The target is large ribosomal subunit protein uL29 from Chlamydiota.

Target sequence: MARAKKKQEEKDQSIDELRAAAAALDREIFQLRNELSMQKKLEKPHLLKVKRKEKARVLTTITLKQKGVA

Starting antibody Fv, with heavy (H:) and light (L:) chains each numbered sequentially: VH: EVQLVESGGGLVQPGGSLRLSCAASGFTITYAYLHWVRQAPGKGLEWVASILPVIGSTYYADSVKGRFTISADTSKNTAYLQMNSLRAEDTAVYYCARLVPRGGGASPLGLHYWGQGTLVTVSS VL: DIQMTQSPSSLSASVGDRVTITCRASQSIGNFLAWYQQKPGKAPKLLIYSASSLESGVPSRFSGSRSGTDFTLTISSLQPEDFATYYCQQDYITPATFGQGTKVEIK

Co-folded model of the target and the binder:
């Protein structure tokens, strides 16, 4: 019984950790979009696509963990 | 409960290689953001590398790009730092660290969990 | 990269003194700032997260505050066990940079 409660706490913390990662990727995407808007180009043009893809994978992982699949 | 234990430090010559391990217990590293932070003797803290194993994302400080590789073996619940082409300035205590999420997802989380550190000495 | 400029580099204070340490971020980082305490030979210990939130188990004499890009760690009444080096860290954007540290010495 105590192990089931501890396992649920670990699952909740993992989801919260993934949410923090997604929020961090949002901040990086925002900074890249600001750079593009102000300078009409990016120093590293591939990063915007990479960060968006990483965010999408993090969000998918959160959904799967909430449903008990992952 | 949550523990991080570093190992693999030692004395190595310049140009040499060393692999550090961070064995985790009390949580599953697959979904955790894991970090390596180092501290040269008498100096401050420097972030080195991070990994999010579930999606395979890795990040490196400019000072170590191309020389260091962070990885994870989720079946062993262990992260690694492969250090190649070592230099004297890589001499440091290397810590493994993890964030503590506070709910909501958007809030800053600071590094709550740290290992004891492992010393790497790069000396001719 | 976001630079964190920490001041002072060191200070000496007596037990009971109010101690203030500052960090300045080179750009806006919101509340994405943490404070750590480190004693010799030990790993850093998280004191403050989200600029002003006290970590569990940390004495209430520690507090954090923000004014724009300036962040302050305050120890309201310095105790002998507070002899340590203090670091700020921003985790707004990668690389999650640390300040240079402030060594607090007890007179």

However plausible they seem, the structures and binding effects described here are computed, and none has been measured.

## Candidate 1

H:Y31R ranks far lower than the starting design, which remains the current lead. In CDR-H1, H:Tyr31 rests against the target's Leu18, Thr61, Lys65 and Ala70, whereas the arginine variant cannot be placed reliably. This partly nonpolar patch probably suits an aromatic ring better than a flexible, charged side chain.

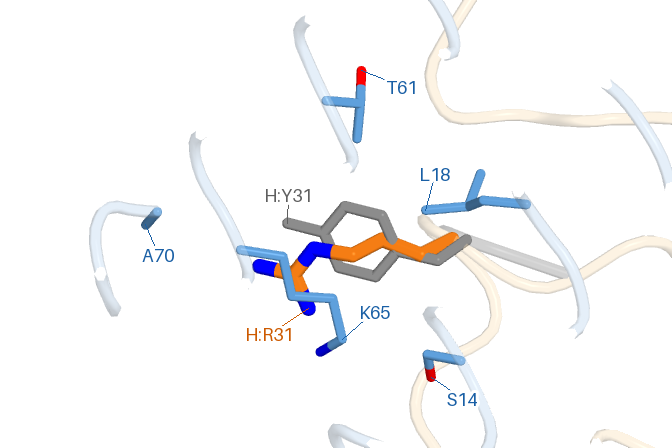
H:Y31R near target Leu18, Thr61, Lys65 and Ala70, with the old side chain gray, the new one orange and target residues blue. Dashes in these pictures mark polar contacts in a single prediction; the discussion ignores those that don't recur across predictions.

## Candidate 2

The combination of H:L109F, L:D91T and L:T94R is favored by the calculation and becomes the current lead. In CDR-L3, L:Arg94 keeps threonine's backbone hydrogen bond to target Glu28 and adds packing and a salt bridge, despite the positive charge of target Lys51 nearby. L:Thr91 preserves a backbone hydrogen bond to target Arg27, while in CDR-H3, H:Phe109 meets target Ala24 instead of Ala20.

Elsewhere, L:Gln27 gains a hydrogen bond to target Gln31, and H:Tyr59 loses one to target Glu54. The salt bridge plausibly helps, but the three contributions cannot be separated.

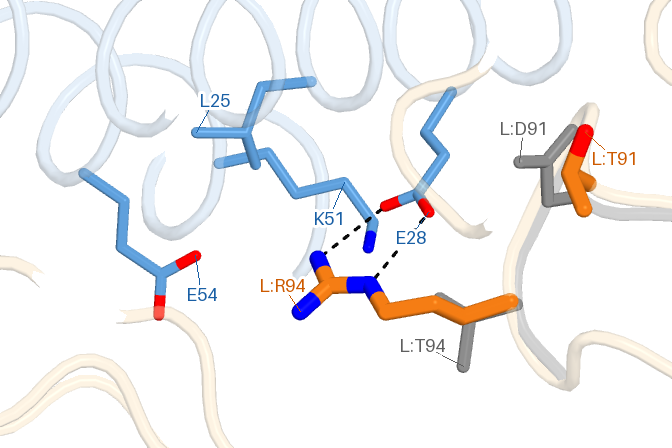
L:T94R and L:D91T with target Leu25, Glu28, Lys51 and Glu54.

## Candidate 3

Together, H:S57H and H:R98N underperform badly in silico. In CDR-H2, H:Ser57 hydrogen-bonds to target Glu54, but histidine only grazes target Asp16. In CDR-H3, asparagine forfeits the salt bridge between H:Arg98 and target Glu17. The binder shifts, and either the added bulk or the lost charge could be responsible.

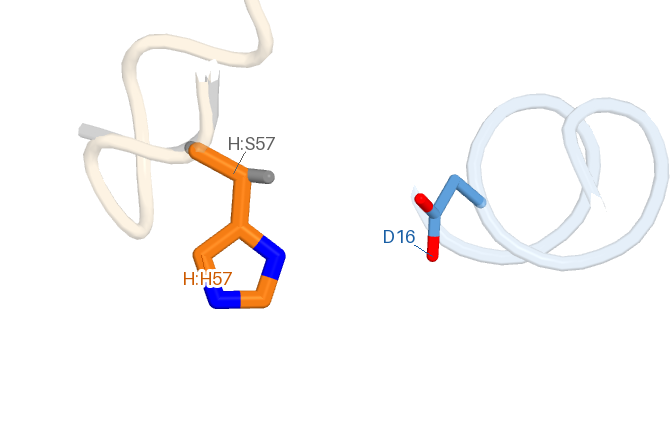
H:S57H near target Asp16, with the old binder superimposed on the new pose.

## Candidate 4

H:R98Y, H:R102K and L:F32V are jointly predicted to diminish binding greatly. The salt bridge to target Glu17 disappears again, as does the faint contact of H:Arg102 with target Gln13. In CDR-L1, L:Phe32 lies against target Arg27, whereas valine meets target Phe30 in a shifted pose. Losing both a charge pair and a broad aromatic face may unsettle the binder.

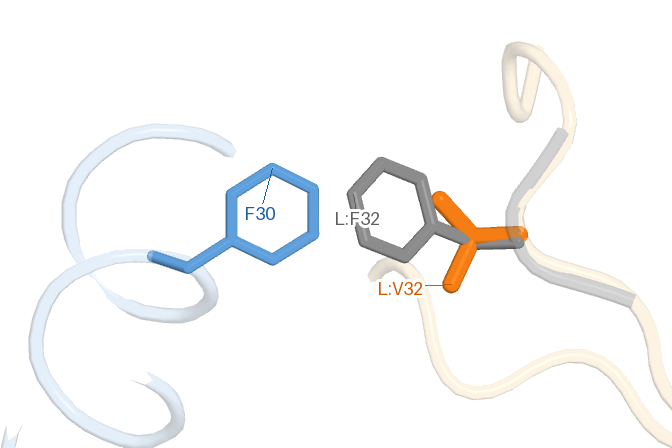
L:F32V beside target Phe30, with the old binder superimposed on the new pose.

## Candidate 5

With H:Y31Q and L:R94I, the design ranks far lower than the current lead. It adopts a different pose: H:Gln31 leaves the tyrosine's patch to hydrogen-bond with target Arg27, and L:Ile94 contacts target Phe30 and Asn34 in place of Glu28. These new contacts probably reflect repositioning after two anchors are removed at once.

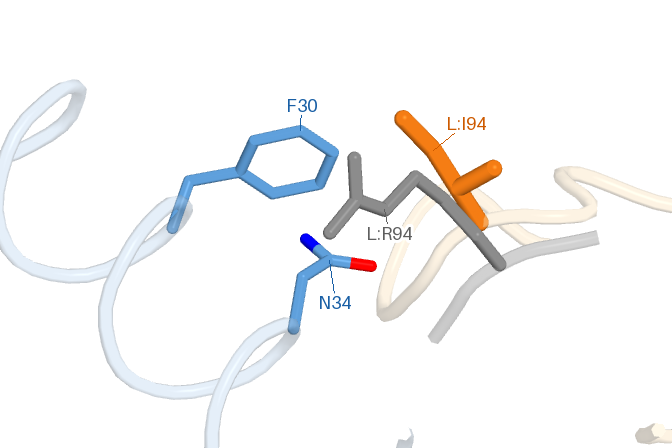
L:R94I with target Phe30 and Asn34, with the old binder overlaid on the new pose.

## Candidate 6

H:V100R outperforms the current lead in silico and replaces it. In CDR-H3, H:Val100 only brushes target Gln13, and arginine finds no lasting partner, so direct contacts do not explain the gain. The effect may be indirect: H:Leu99 now reaches target Glu17, H:Pro101 trades target Asp16 and Ala20 for Gln13, and H:Ile55 regains target Glu54, although H:Leu52 loses target Leu18.

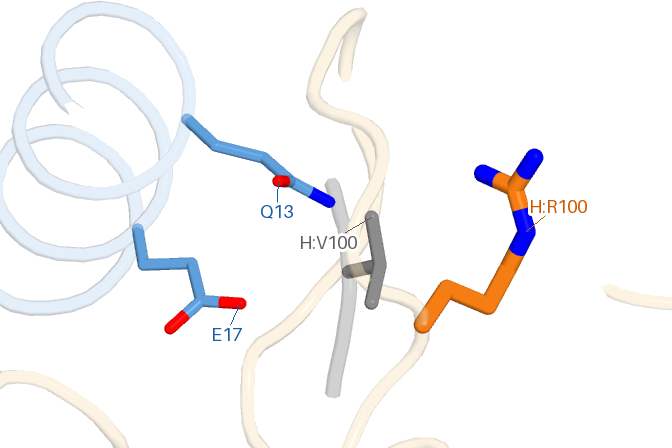
H:V100R with target Gln13 and Glu17.

## Candidate 7

The set H:S57H, H:G103Y and L:I93H is strongly disfavored by the calculation. In the current lead, H:Ser57 sits against target Glu54, H:Gly103 skims target Asp16, and L:Ile93 contacts target Arg27, Glu28 and Gln31. The variant yields no dependable pose. Three new rings may crowd the interface, and although H:S57H recurs in a large drop, its own effect is not isolated.

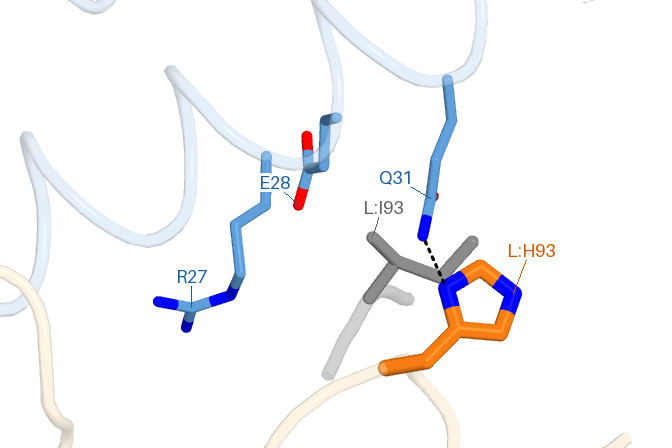
L:I93H with target Arg27, Glu28 and Gln31.

## Candidate 8

H:T30S leaves the ranking essentially unchanged and is not retained. Neither threonine nor serine engages the target consistently from this CDR-H1 position, so removing a methyl group apparently matters little.

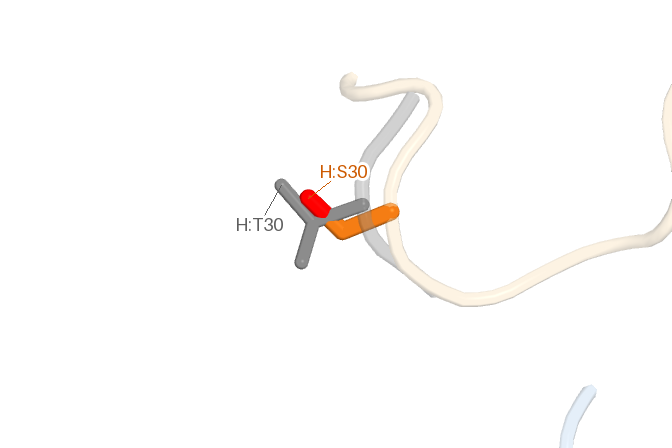
H:T30S, with no target residue near enough to draw.

## Candidate 9

Pairing H:Y59Q with H:L99A is predicted to boost binding, and both substitutions carry forward. In CDR-H2, H:Tyr59 hardly reaches target Lys51, whereas glutamine hydrogen-bonds to it. Alanine gives up the packing of H:Leu99 against target Glu17. A flexible amide is a reasonable partner for lysine's amino group, though either substitution could supply the gain.

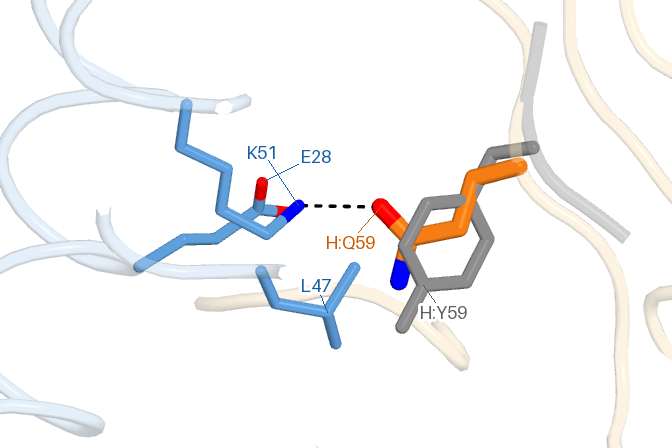
H:Y59Q with target Glu28, Leu47 and Lys51.

## Candidate 10

A variant bearing H:R98E, H:P108Y and H:F109R underperforms by a wide margin in silico. No reliable pose emerges, so only the old contacts offer clues. Glutamate could repel target Glu17, the salt-bridge partner of H:Arg98. H:Pro108 covers target Ala20 and Ala24, with H:Phe109 also on Ala24, and this nonpolar helical face may accommodate a bulky tyrosine and a charged arginine poorly.

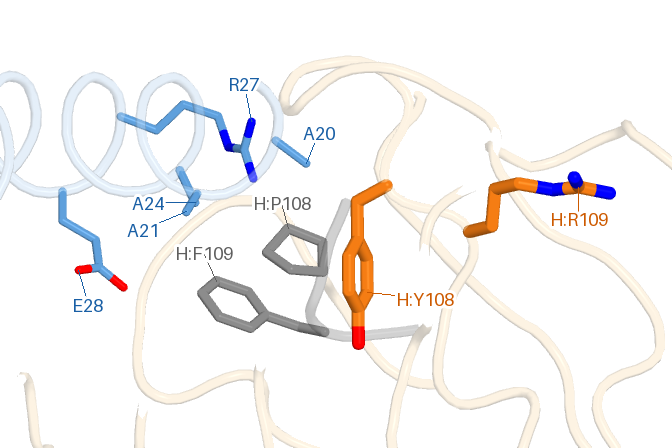
H:P108Y and H:F109R, overlaid on the earlier pose, near target Ala20, Ala21 and Ala24.

## Candidate 11

H:Y31K, H:P101Y and H:G103S together rank far lower. They replace the ring lying against target Ser14, Leu18, Thr61 and Lys65, the proline against target Gln13 and Glu17, and the glycine beside target Asp16. The resulting placement is uncertain. Loss of H:Tyr31 may suffice, but changing both proline and glycine could also reshape CDR-H3.

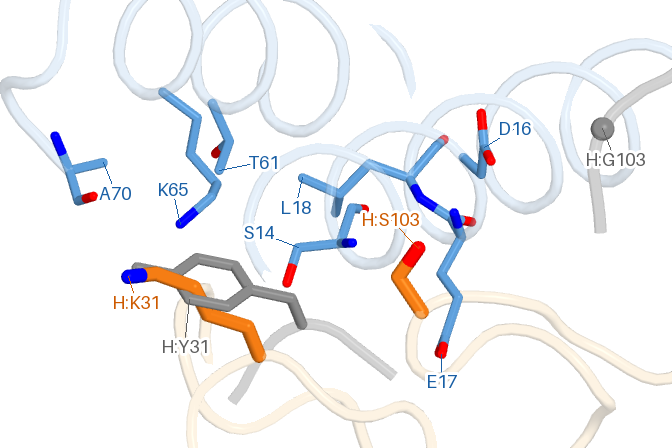
H:Y31K and H:G103S, overlaid on the earlier pose, near target Asp16, Leu18, Thr61 and Lys65.

## Candidate 12

The pair H:Y31N and H:I55S is heavily disfavored by the calculation. Besides the tyrosine, it removes H:Ile55, which lies along target Glu54 and Arg57 and makes a backbone hydrogen bond to the latter. The new contacts cannot be assigned with confidence, but two small polar side chains probably cover this helix less well.

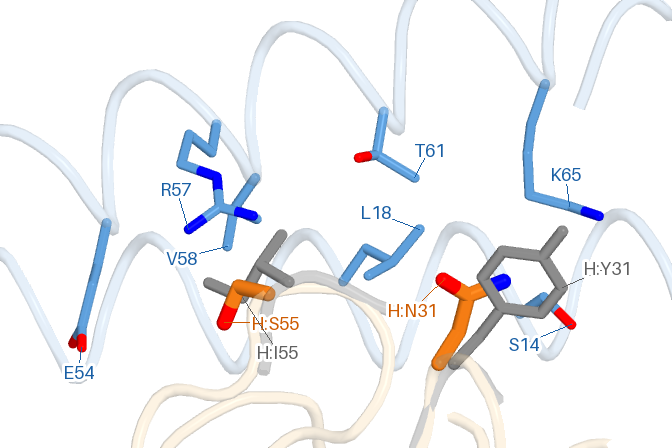
H:Y31N and H:I55S, overlaid on the earlier pose, near target Leu18, Glu54, Arg57 and Thr61.

## Candidate 13

On its own, H:R98N ranks about level with the current lead and is not adopted. Asparagine loses the salt bridge to target Glu17, but H:Arg100 now forms one and also contacts target Gln13. The second arginine appears to compensate. Candidate 3 lacks it, so this result does not show that H:R98N is harmless there.

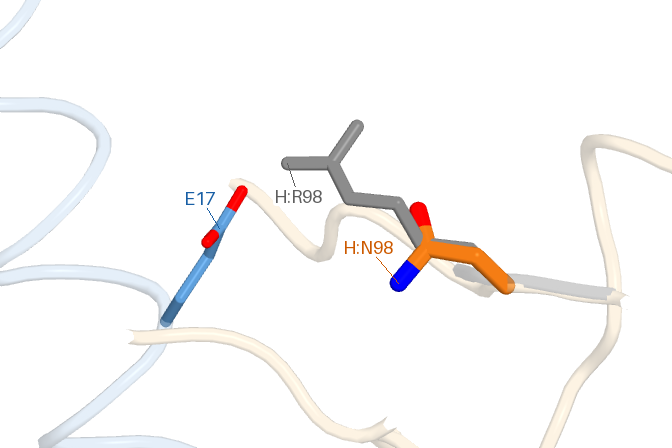
H:R98N with target Glu17.

## Candidate 14

L:F32W with L:Y92H makes little difference to predicted binding, and the current lead stands. Both positions keep their packing against target Arg27, and L:His92 retains the backbone hydrogen bond while adding another hydrogen bond to that arginine. The site seems to accept alternative rings, and the extra bond brings no evident net benefit.

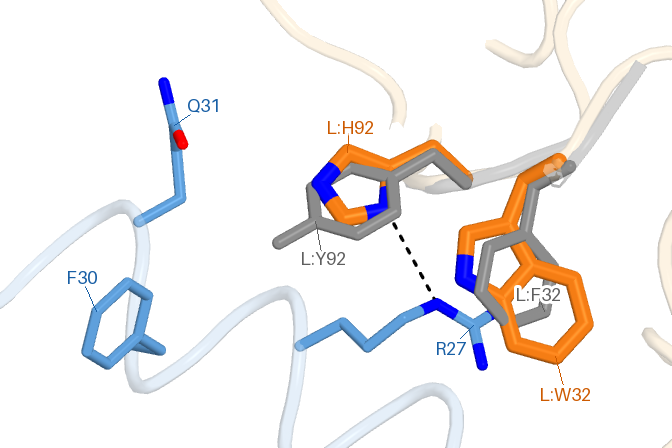
L:Y92H and L:F32W with target Arg27, Phe30 and Gln31.

## Candidate 15

H:V54Q combined with H:F109L ranks lower and is set aside. In CDR-H2, glutamine settles against target Thr61, which valine only skims. However, leucine loses the contact of H:Phe109 with target Ala24, and H:Gln59 no longer hydrogen-bonds to target Lys51. As in candidate 2, phenylalanine accompanies the higher rank, perhaps through its longer reach, though neither comparison isolates it.

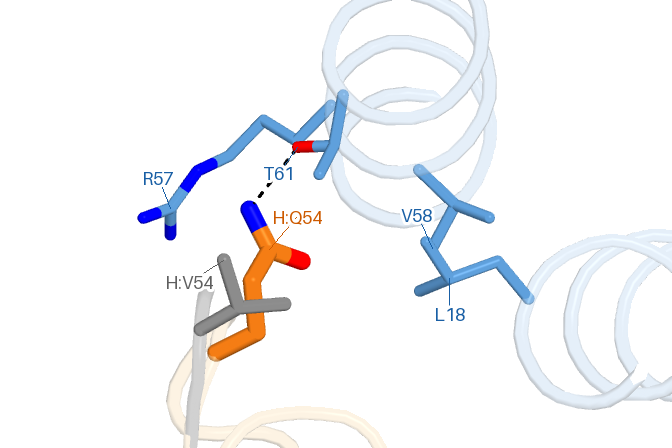
H:V54Q with target Leu18, Arg57, Val58 and Thr61.

## The resulting design

Candidate 9 is the best overall, ranking far higher than the starting design with a confidently predicted interface. It carries H:Y59Q, H:L99A, H:V100R, H:L109F, L:D91T and L:T94R.

Final sequence: VH: EVQLVESGGGLVQPGGSLRLSCAASGFTITYAYLHWVRQAPGKGLEWVASILPVIGSTQYADSVKGRFTISADTSKNTAYLQMNSLRAEDTAVYYCARARPRGGGASPFGLHYWGQGTLVTVSS VL: DIQMTQSPSSLSASVGDRVTITCRASQSIGNFLAWYQQKPGKAPKLLIYSASSLESGVPSRFSGSRSGTDFTLTISSLQPEDFATYYCQQTYIRPATFGQGTKVEIK

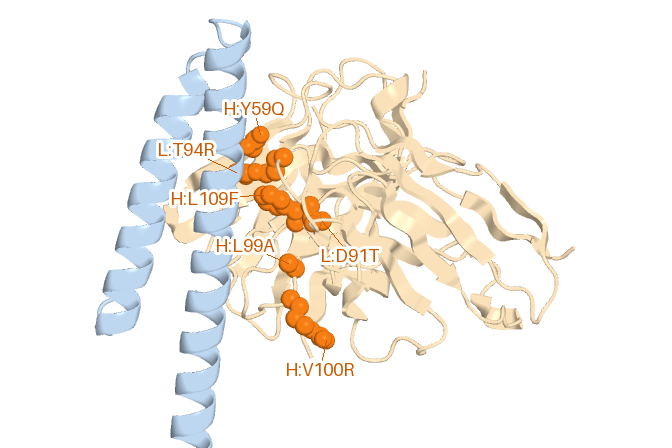
The final complex, with the target pale blue, the binder pale orange and side chains that differ from the start as orange spheres.

The predictions favor a binder that covers this target's helices with aromatic and nonpolar side chains. The clearest case is H:Tyr31 against target Leu18, Thr61 and Lys65. Combined substitutions suggest similar roles for H:Ile55 along target Arg57, and for H:Pro108 and H:Phe109 over the target's alanine face. Rings at L:32 and L:92 suit target Arg27, with some freedom in their identity.

Around this packing, the favored designs complement the target's charges: L:Arg94 pairs with Glu28, H:Gln59 with Lys51 and the small H:Ser57 with Glu54. Target Glu17 appears to want a CDR-H3 arginine, supplied by H:Arg98 or, in its absence, H:Arg100. The calculations argue against charged or amide replacements for H:Tyr31 and, less directly, against histidine at H:57, leaving Glu17 without a positive partner, or removing several anchoring side chains at once.